User: The target is a LytTr DNA-binding domain-containing protein from Spirosomataceae.

Target sequence: MKTKPKIIDSVKPELLNQLEAVSNYTYLTYTDGSRQLSSYSLKVFAEIFTPKDFIRINRSLLVNRSFVKKYIKAGGKEYLQLKNDQTFIIPRRKTESLKLDFPSIFNN

Starting minibinder sequence: GLKEIKKAIAKILKEARRVLKKKGKKAAIKYYGKLQYKLAKAMHKAKKKGEKLPSPEEIDEVLFEGFEIFEEILNQ

This is the structural model for those sequences.
Amino acid sequence: MKTKPKIIDSVKPELLNQLEAVSNYTYLTYTDGSRQLSSYSLKVFAEIFTPKDFIRINRSLLVNRSFVKKYIKAGGKEYLQLKNDQTFIIPRRKTESLKLDFPSIFNN
Amino acid sequence: GLKEIKKAIAKILKEARRVLKKKGKKAAIKYYGKLQYKLAKAMHKAKKKGEKLPSPEEIDEVLFEGFEIFEEILNQ
């Protein structure tokens, strides 16, 4: 049976803004701006966190829905803007599934 | 190996303490995160060169211990 990352037991998920893949590691960003490295892959974290609370934008990025500022549609492309003003293109193949899973984000 | 990762974390914590003292809590938080990112890159490079790294469980333990120490520094 695989052990889970130790950080999961000490930090509530609502305090995490985003998780980013760095090679086989995960770089966690908290609501207070602090960041922490985990030796576990983003896939491990994605399996721990329920999809209702975290959005898998792409292979490298998992974002707390509460950290999303707004959805932007411009020039035939679709984006998510985070509360730190970072903006990420939504892959075309992901757009419809994300709209189904997180309708409140996409309804303005 | 693990000894080298522990040394890197100890250096990161030492520098974070210095930044906290001179520039405050917000700067220390930013600096600690920046050095964690550099550590991830260094471990990736070592792995690509064929170096044997400790298991994810071993690395997780020392990274978590470092995180606990950093949190104590910030909240004491």

Model: All the structures and binding outcomes discussed here are computed predictions, not laboratory measurements.

User: The first mutant makes two substitutions in the binder, A40L and D60E. A40 touches target L37, while D60 hydrogen-bonds with target K6 and S39 and rests against Y40. Does the pair improve binding, or is it a liability?

Model: It's a predicted liability. L40 reaches target V22 and Y25 as well as L37, and E60 adds a hydrogen bond to target S38. However, binder Y32, Q36 and L63 each lose a contact. The bulkier leucine may hold its neighbours off the target, though the two substitutions can't be judged separately.

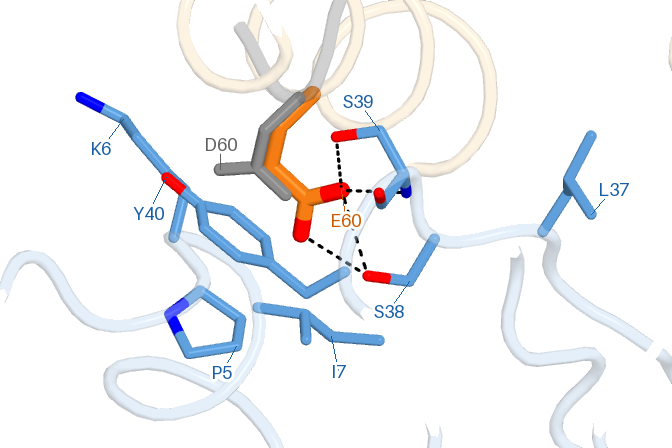
D60E near target P5, K6 and S38 to Y40, with the old side chain gray, the new one orange and target residues blue. The close-ups each come from a single predicted structure, whose polar contacts are dashed; the text follows the consensus of the predictions, so the two can differ.

User: Binder P56 hydrogen-bonds through its backbone to target S39, and L63 lies across target L37, S38 and S39. Can you tell me whether P56S with L63R improves or worsens binding?

Model: It greatly worsens predicted binding, and no reliable bound arrangement emerges. A plausible cause is arginine bringing a long, charged side chain into a snug site, although S56 may contribute.

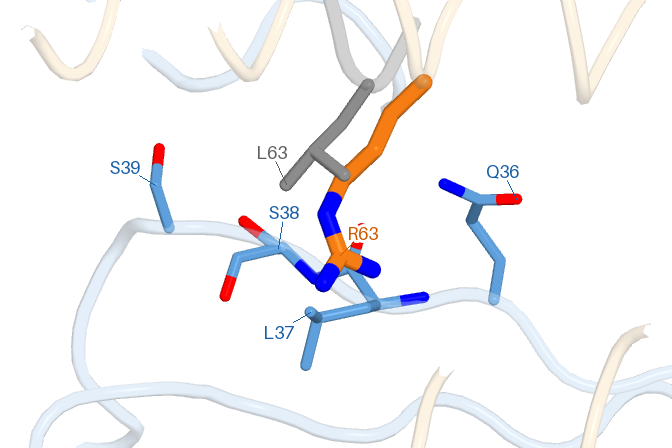
L63R laid onto the earlier design's pose, beside target Q36 to S39.

User: I29, in the binder's second helix, touches target S34. Does I29R make this binder stickier?

Model: No, it's predicted to be about equally sticky, so the starting design stays. R29 keeps the contact and forms a salt bridge with target D32. The cost of immobilising arginine and stripping water from the charges may cancel that attraction.

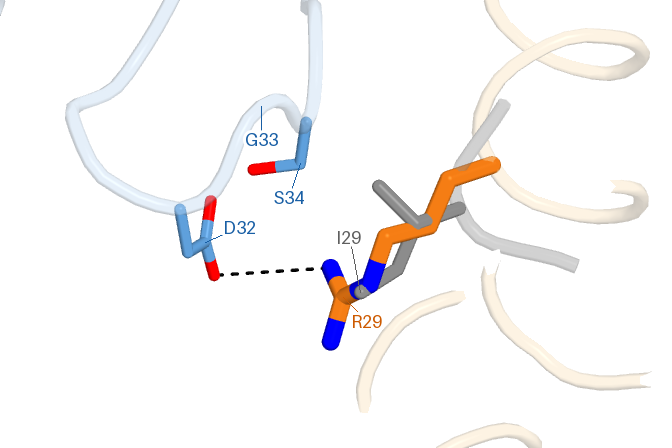
I29R beside target D32, G33 and S34.

User: Binder L63 also makes a backbone hydrogen bond to target Q36, alongside its contacts with L37 to S39. In what direction, if any, would L63I move binding?

Model: Sharply downward in the prediction, leaving the binder's placement uncertain. Isoleucine is just as large and hydrophobic as leucine but branches closer to the backbone, which suggests that shape matters here.

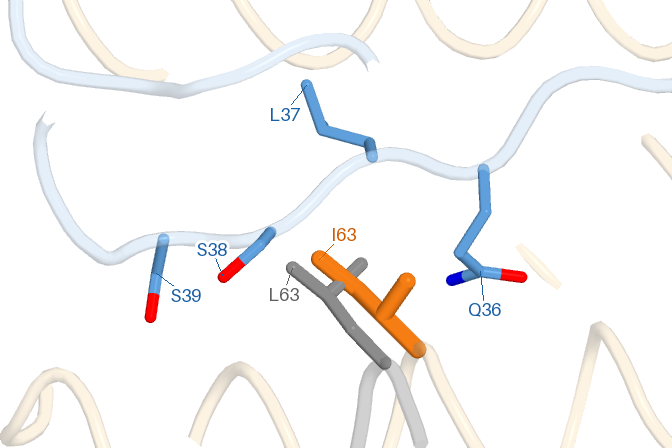
L63I beside target Q36 to S39.

User: Binder Q36 and A40 both touch target L37. Should the mutant with Q36Y and A40F be considered a downgrade from the best design so far?

Model: Yes, a large predicted downgrade, with no dependable complex to inspect. Two aromatic rings a helical turn apart probably overcrowd this face, though either could be responsible.

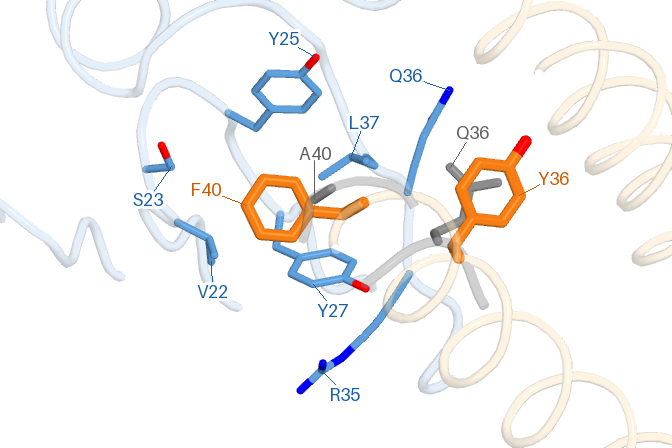
Q36Y and A40F among target V22, Y25, Y27 and L37.

User: Next to binder Q36, which meets target L37, binder Y37 rests on target V22 and Y27. Identify the impact of Q36R with Y37L on binding strength.

Model: Predicted binding strength falls steeply, and the binder finds no convincing position. Losing the tyrosine ring may weaken packing, or the arginine may be repelled by target R35.

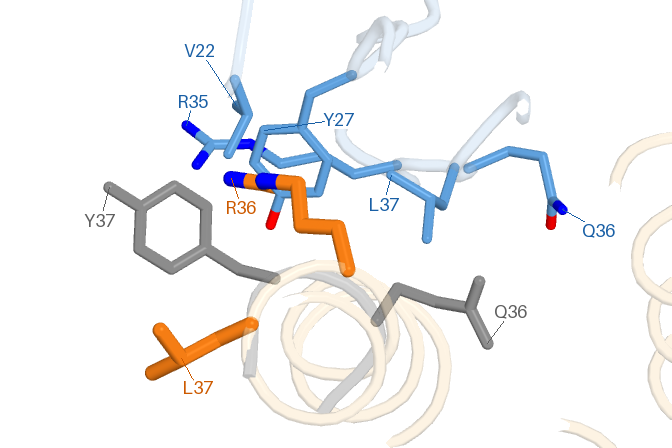
Q36R and Y37L laid onto the earlier design's pose, near target V22, Y27, R35 and L37.

User: P56, in the binder's third helix, has only its backbone hydrogen bond to target S39. Does P56K improve binding, or is it a liability?

Model: It improves predicted binding, making this the best design so far. K56 keeps that bond and settles against target S39 and Y40, while binder A40 gains contact with target Y25. Lysine's long carbon chain probably supplies enough packing to outweigh the hydrogen bonds lost at target Q36.

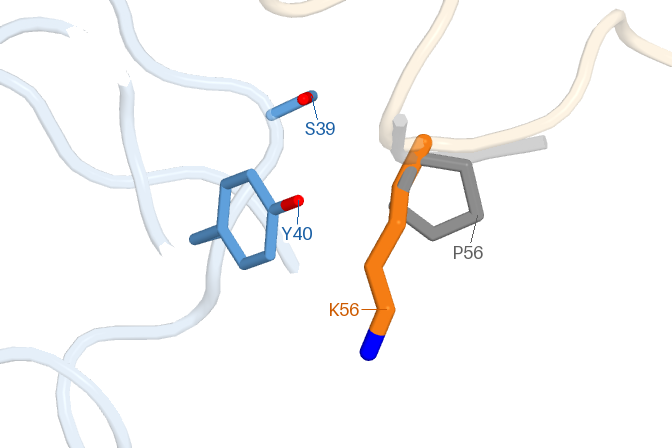
P56K beside target S39 and Y40.

User: With K56 carried forward, binder H44 touches target S23. Does H44L improve or worsen binding?

Model: It worsens computed binding. L44 still touches that serine, but binder K41 loses contact with target V22. Histidine may be a better neighbour than a hydrophobic leucine for this polar loop residue.

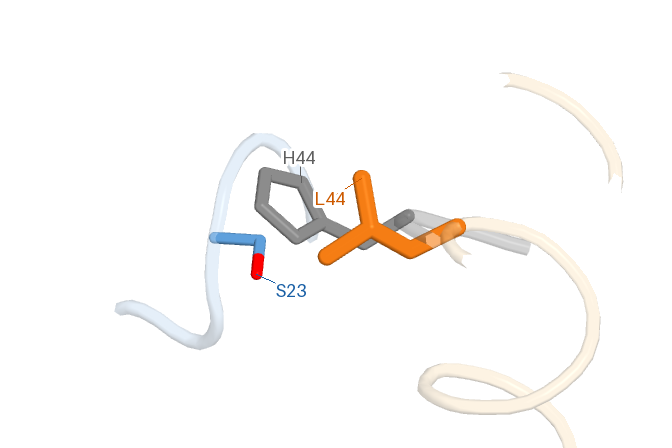
H44L beside target S23.

User: Binder Q36 contacts target L37, and L63 contacts target L37 and S38. Does Q36R with L63M make the binder stickier?

Model: No, it's predicted to be far less sticky, with no well-defined binding mode. Flexible methionine may fill leucine's space poorly, but Q36R also appears in an earlier mutant that fares badly, so the blame is unresolved.

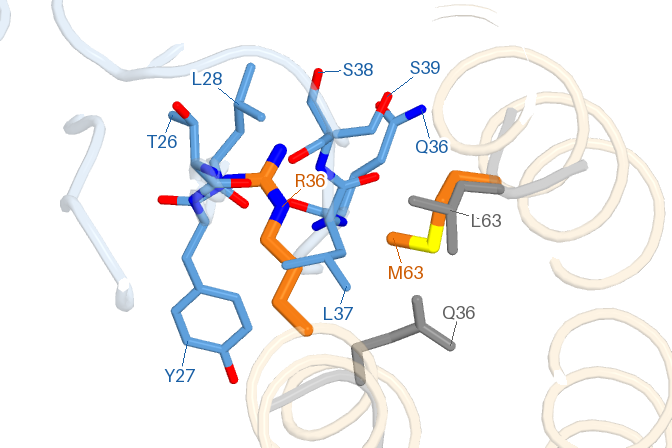
Q36R and L63M laid onto the earlier design's pose, near target Y27 and Q36 to S39.

User: Binder Y37 lies against target V22 and Y27, and E57 hydrogen-bonds to target T3. Which way, if any, would Y37R with E57D move binding?

Model: Downward, by prediction. R37 gains a salt bridge with target E20, but leaves V22 and sits near the target's positive R35. D57 bonds to target Y40 instead of T3. Repulsion and lost packing may outweigh the new salt bridge, though D57 could share responsibility.

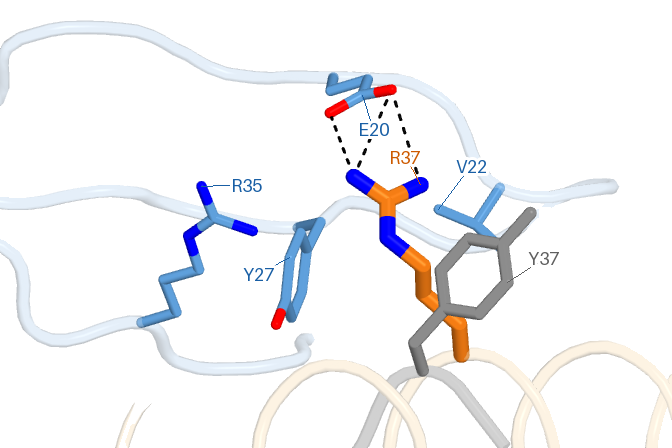
Y37R among target E20, V22, Y27 and R35.

User: Binder I29 now touches target G33 and S34, while K30 has no consistent partner. Is I29R with K30R a downgrade from the best design so far?

Model: No, it's a predicted upgrade, and both substitutions are kept. R29 forms a salt bridge with target D32 and a hydrogen bond to S34, while R30 makes no lasting contact. That hydrogen bond is absent from the earlier, neutral I29R mutant, so R30 or the K56 background may help position R29.

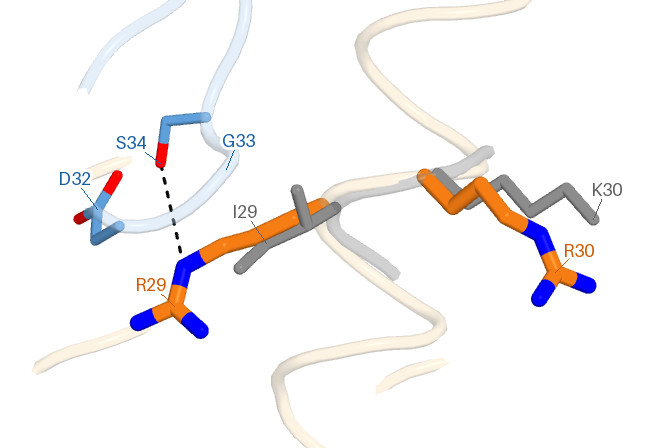
I29R and K30R near target D32, G33 and S34.

User: In this new background, binder L63 spans target L37, S38 and S39. What is the impact of L63I on binding strength here?

Model: Modelled binding strength decreases, though less drastically than before. Of those target residues, I63 reaches only L37, and binder R29 loses its hydrogen bond to target S34. This supports the idea that leucine's shape lets it cover the whole stretch.

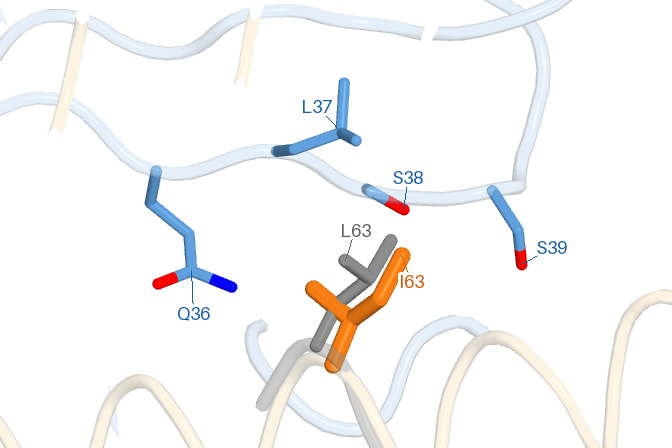
L63I with target Q36, L37, S38 and S39.

User: Binder R29 bonds with target D32 and S34, and L63 still covers target L37 to S39. Does R29H with L63Y improve binding, or is it a liability?

Model: It's a severe predicted liability, yielding no trustworthy complex. Histidine is shorter and mostly uncharged, so it probably gives up the salt bridge, while tyrosine may be too large for leucine's site.

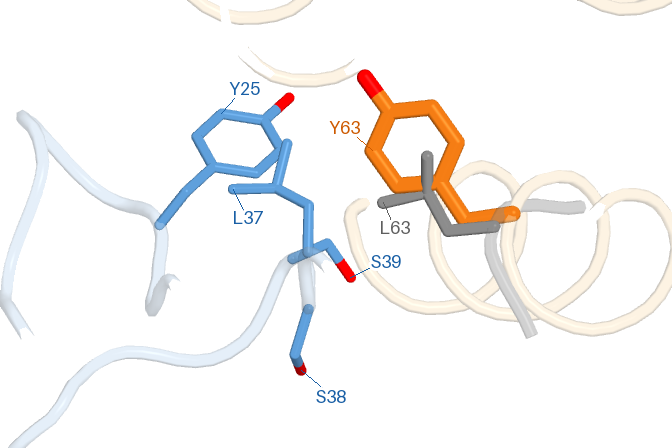
L63Y among target Y25, L37, S38 and S39.

User: Binder F64 leans on target K6, I7 and S10. Can you tell me whether F64L improves or worsens binding?

Model: Neither; it looks neutral in the prediction and isn't kept. L64 touches only target I7, suggesting that this hydrophobic contact is enough and the aromatic ring is dispensable.

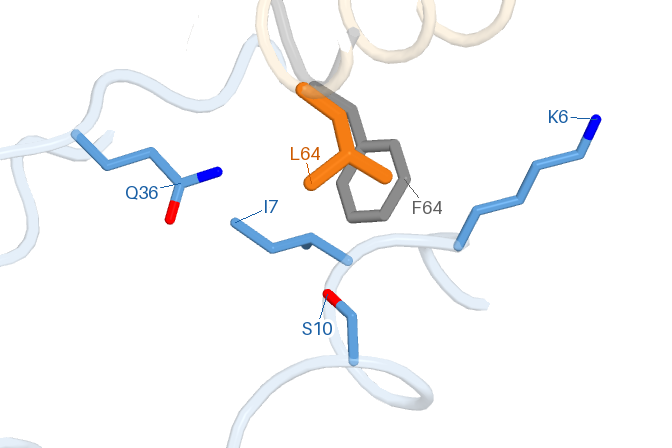
F64L near target K6, I7, S10 and Q36.

User: Binder D60 touches target P5 and Y40 and hydrogen-bonds with K6 and S39, while F64 meets target K6, I7 and S10. Does D60E with F64I make the binder stickier?

Model: Yes, it's predicted to be stickier and becomes the best design so far. E60 hydrogen-bonds to the target's backbone at I7 and S39 and to the S38 and S39 side chains. I64 stays against target K6 and I7. Glutamate's extra reach seems to bridge the two target segments better, perhaps given room by the smaller I64. D60E can't take sole credit, especially as it fares worse when paired with A40L.

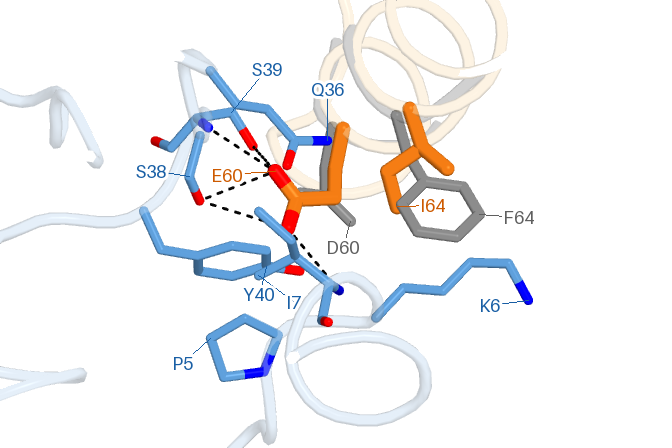
D60E and F64I near target K6, I7 and S38 to Y40.

User: Binder A40 now nestles among target V22, Y25 and L37, and K56 bonds with target S39 and touches Y40. In what direction would A40V with K56D move binding?

Model: Far downward, according to the prediction. Both new residues keep the same target neighbours, although binder positions 56 and 60 each lose a hydrogen bond to target S39. Valine may crowd its site, and aspartate may repel binder E60, but the contacts don't fully explain so large a drop.

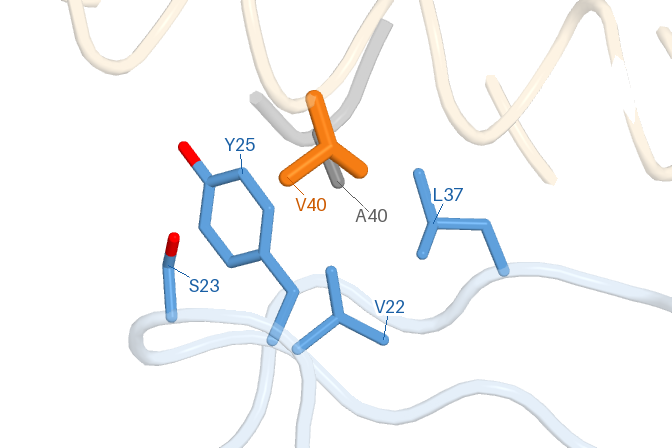
A40V among target V22, S23, Y25 and L37.

User: Binder E60 hydrogen-bonds with target I7, S38 and S39. Should E60K be considered a downgrade?

Model: Yes, a major predicted downgrade. The binder shifts on the target, with K60 touching target Y25 and S39 and no longer reaching I7 or S38. New hydrogen bonds form elsewhere, but binder Y37 comes off target V22. Lysine's side chain can't accept hydrogen bonds as a carboxylate does, which likely undoes the network.

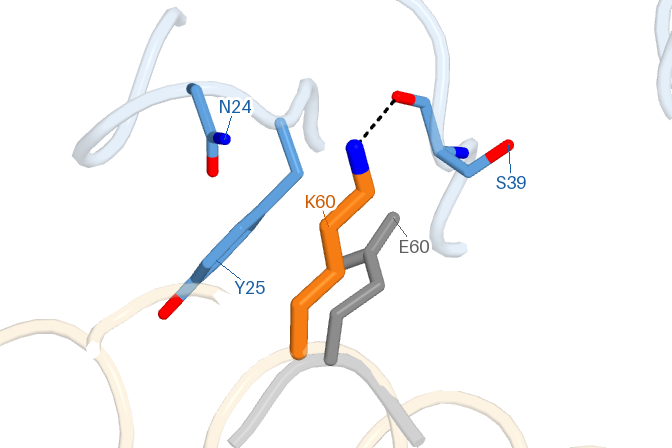
E60K near target N24, Y25 and S39, with the old binder laid onto the new pose.

User: Binder E60 links target I7 to S38 and S39, and I64 touches target K6 and I7. Identify the impact of E60D with I64N on binding strength.

Model: Predicted binding strength decreases. D60 still bonds with target S38 and S39, and N64 hydrogen-bonds to target Q36, but neither touches I7. The shorter acid and the polar amide probably combine to loosen the hold on that target helix.

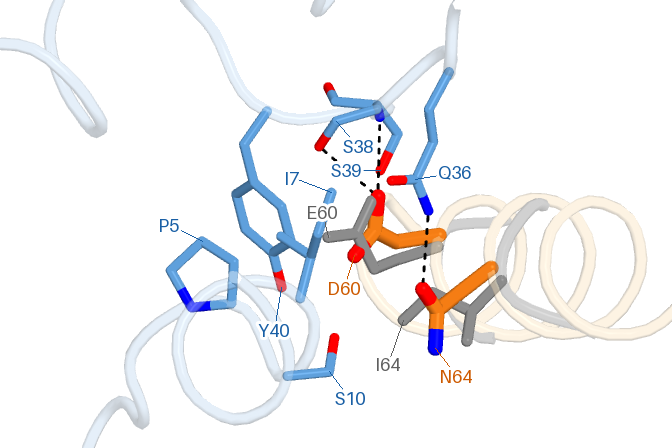
E60D and I64N near target I7, Q36 and S38 to Y40.

User: Which design is best overall?

Model: The one carrying I29R, K30R, P56K, D60E and F64I. It is predicted to bind far better than the starting design, and its interface is modelled with confidence.

Final sequence: GLKEIKKAIAKILKEARRVLKKKGKKAARRYYGKLQYKLAKAMHKAKKKGEKLPSKEEIEEVLIEGFEIFEEILNQ

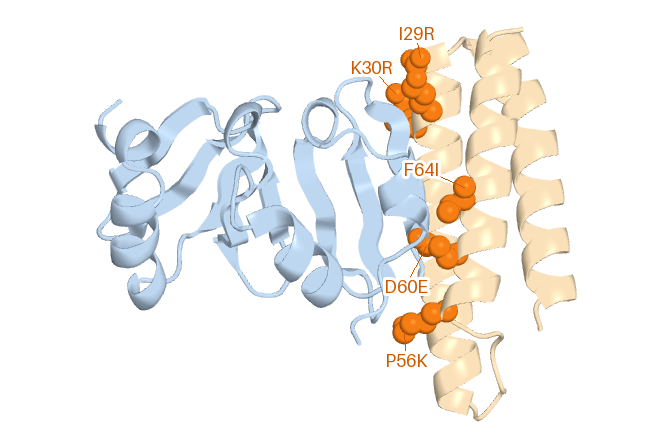
The final complex, with the target pale blue, the binder pale orange and side chains that differ from the start as orange spheres.

User: What does this target want from a binder?

Model: The predictions favor two helices fitted closely against the target's strands and neighbouring loops. On the binder's third helix, they favor leucine at 63, covering target L37 to S39, and glutamate at 60, linking target I7 to S38 and S39. That glutamate does best alongside isoleucine at 64, a position that seems to need hydrophobic contact with target I7 but no ring. Lysine at 56 adds packing against target Y40.

On the second helix, they favor tyrosine at 37 against target V22 and Y27, a small alanine at 40, and histidine over leucine at 44 beside target S23. Arginine at 29 pairs with target D32 and S34, though its benefit appears only with binder R30 and K56 present.

The clearest things to avoid are replacing binder L63, even with isoleucine, and putting a positive charge at 60. The predictions also disfavor extra bulk at 36 or 40, losing the ring at 37, an acid at 56 and a polar residue at 64, though those lessons come from paired substitutions and are less certain.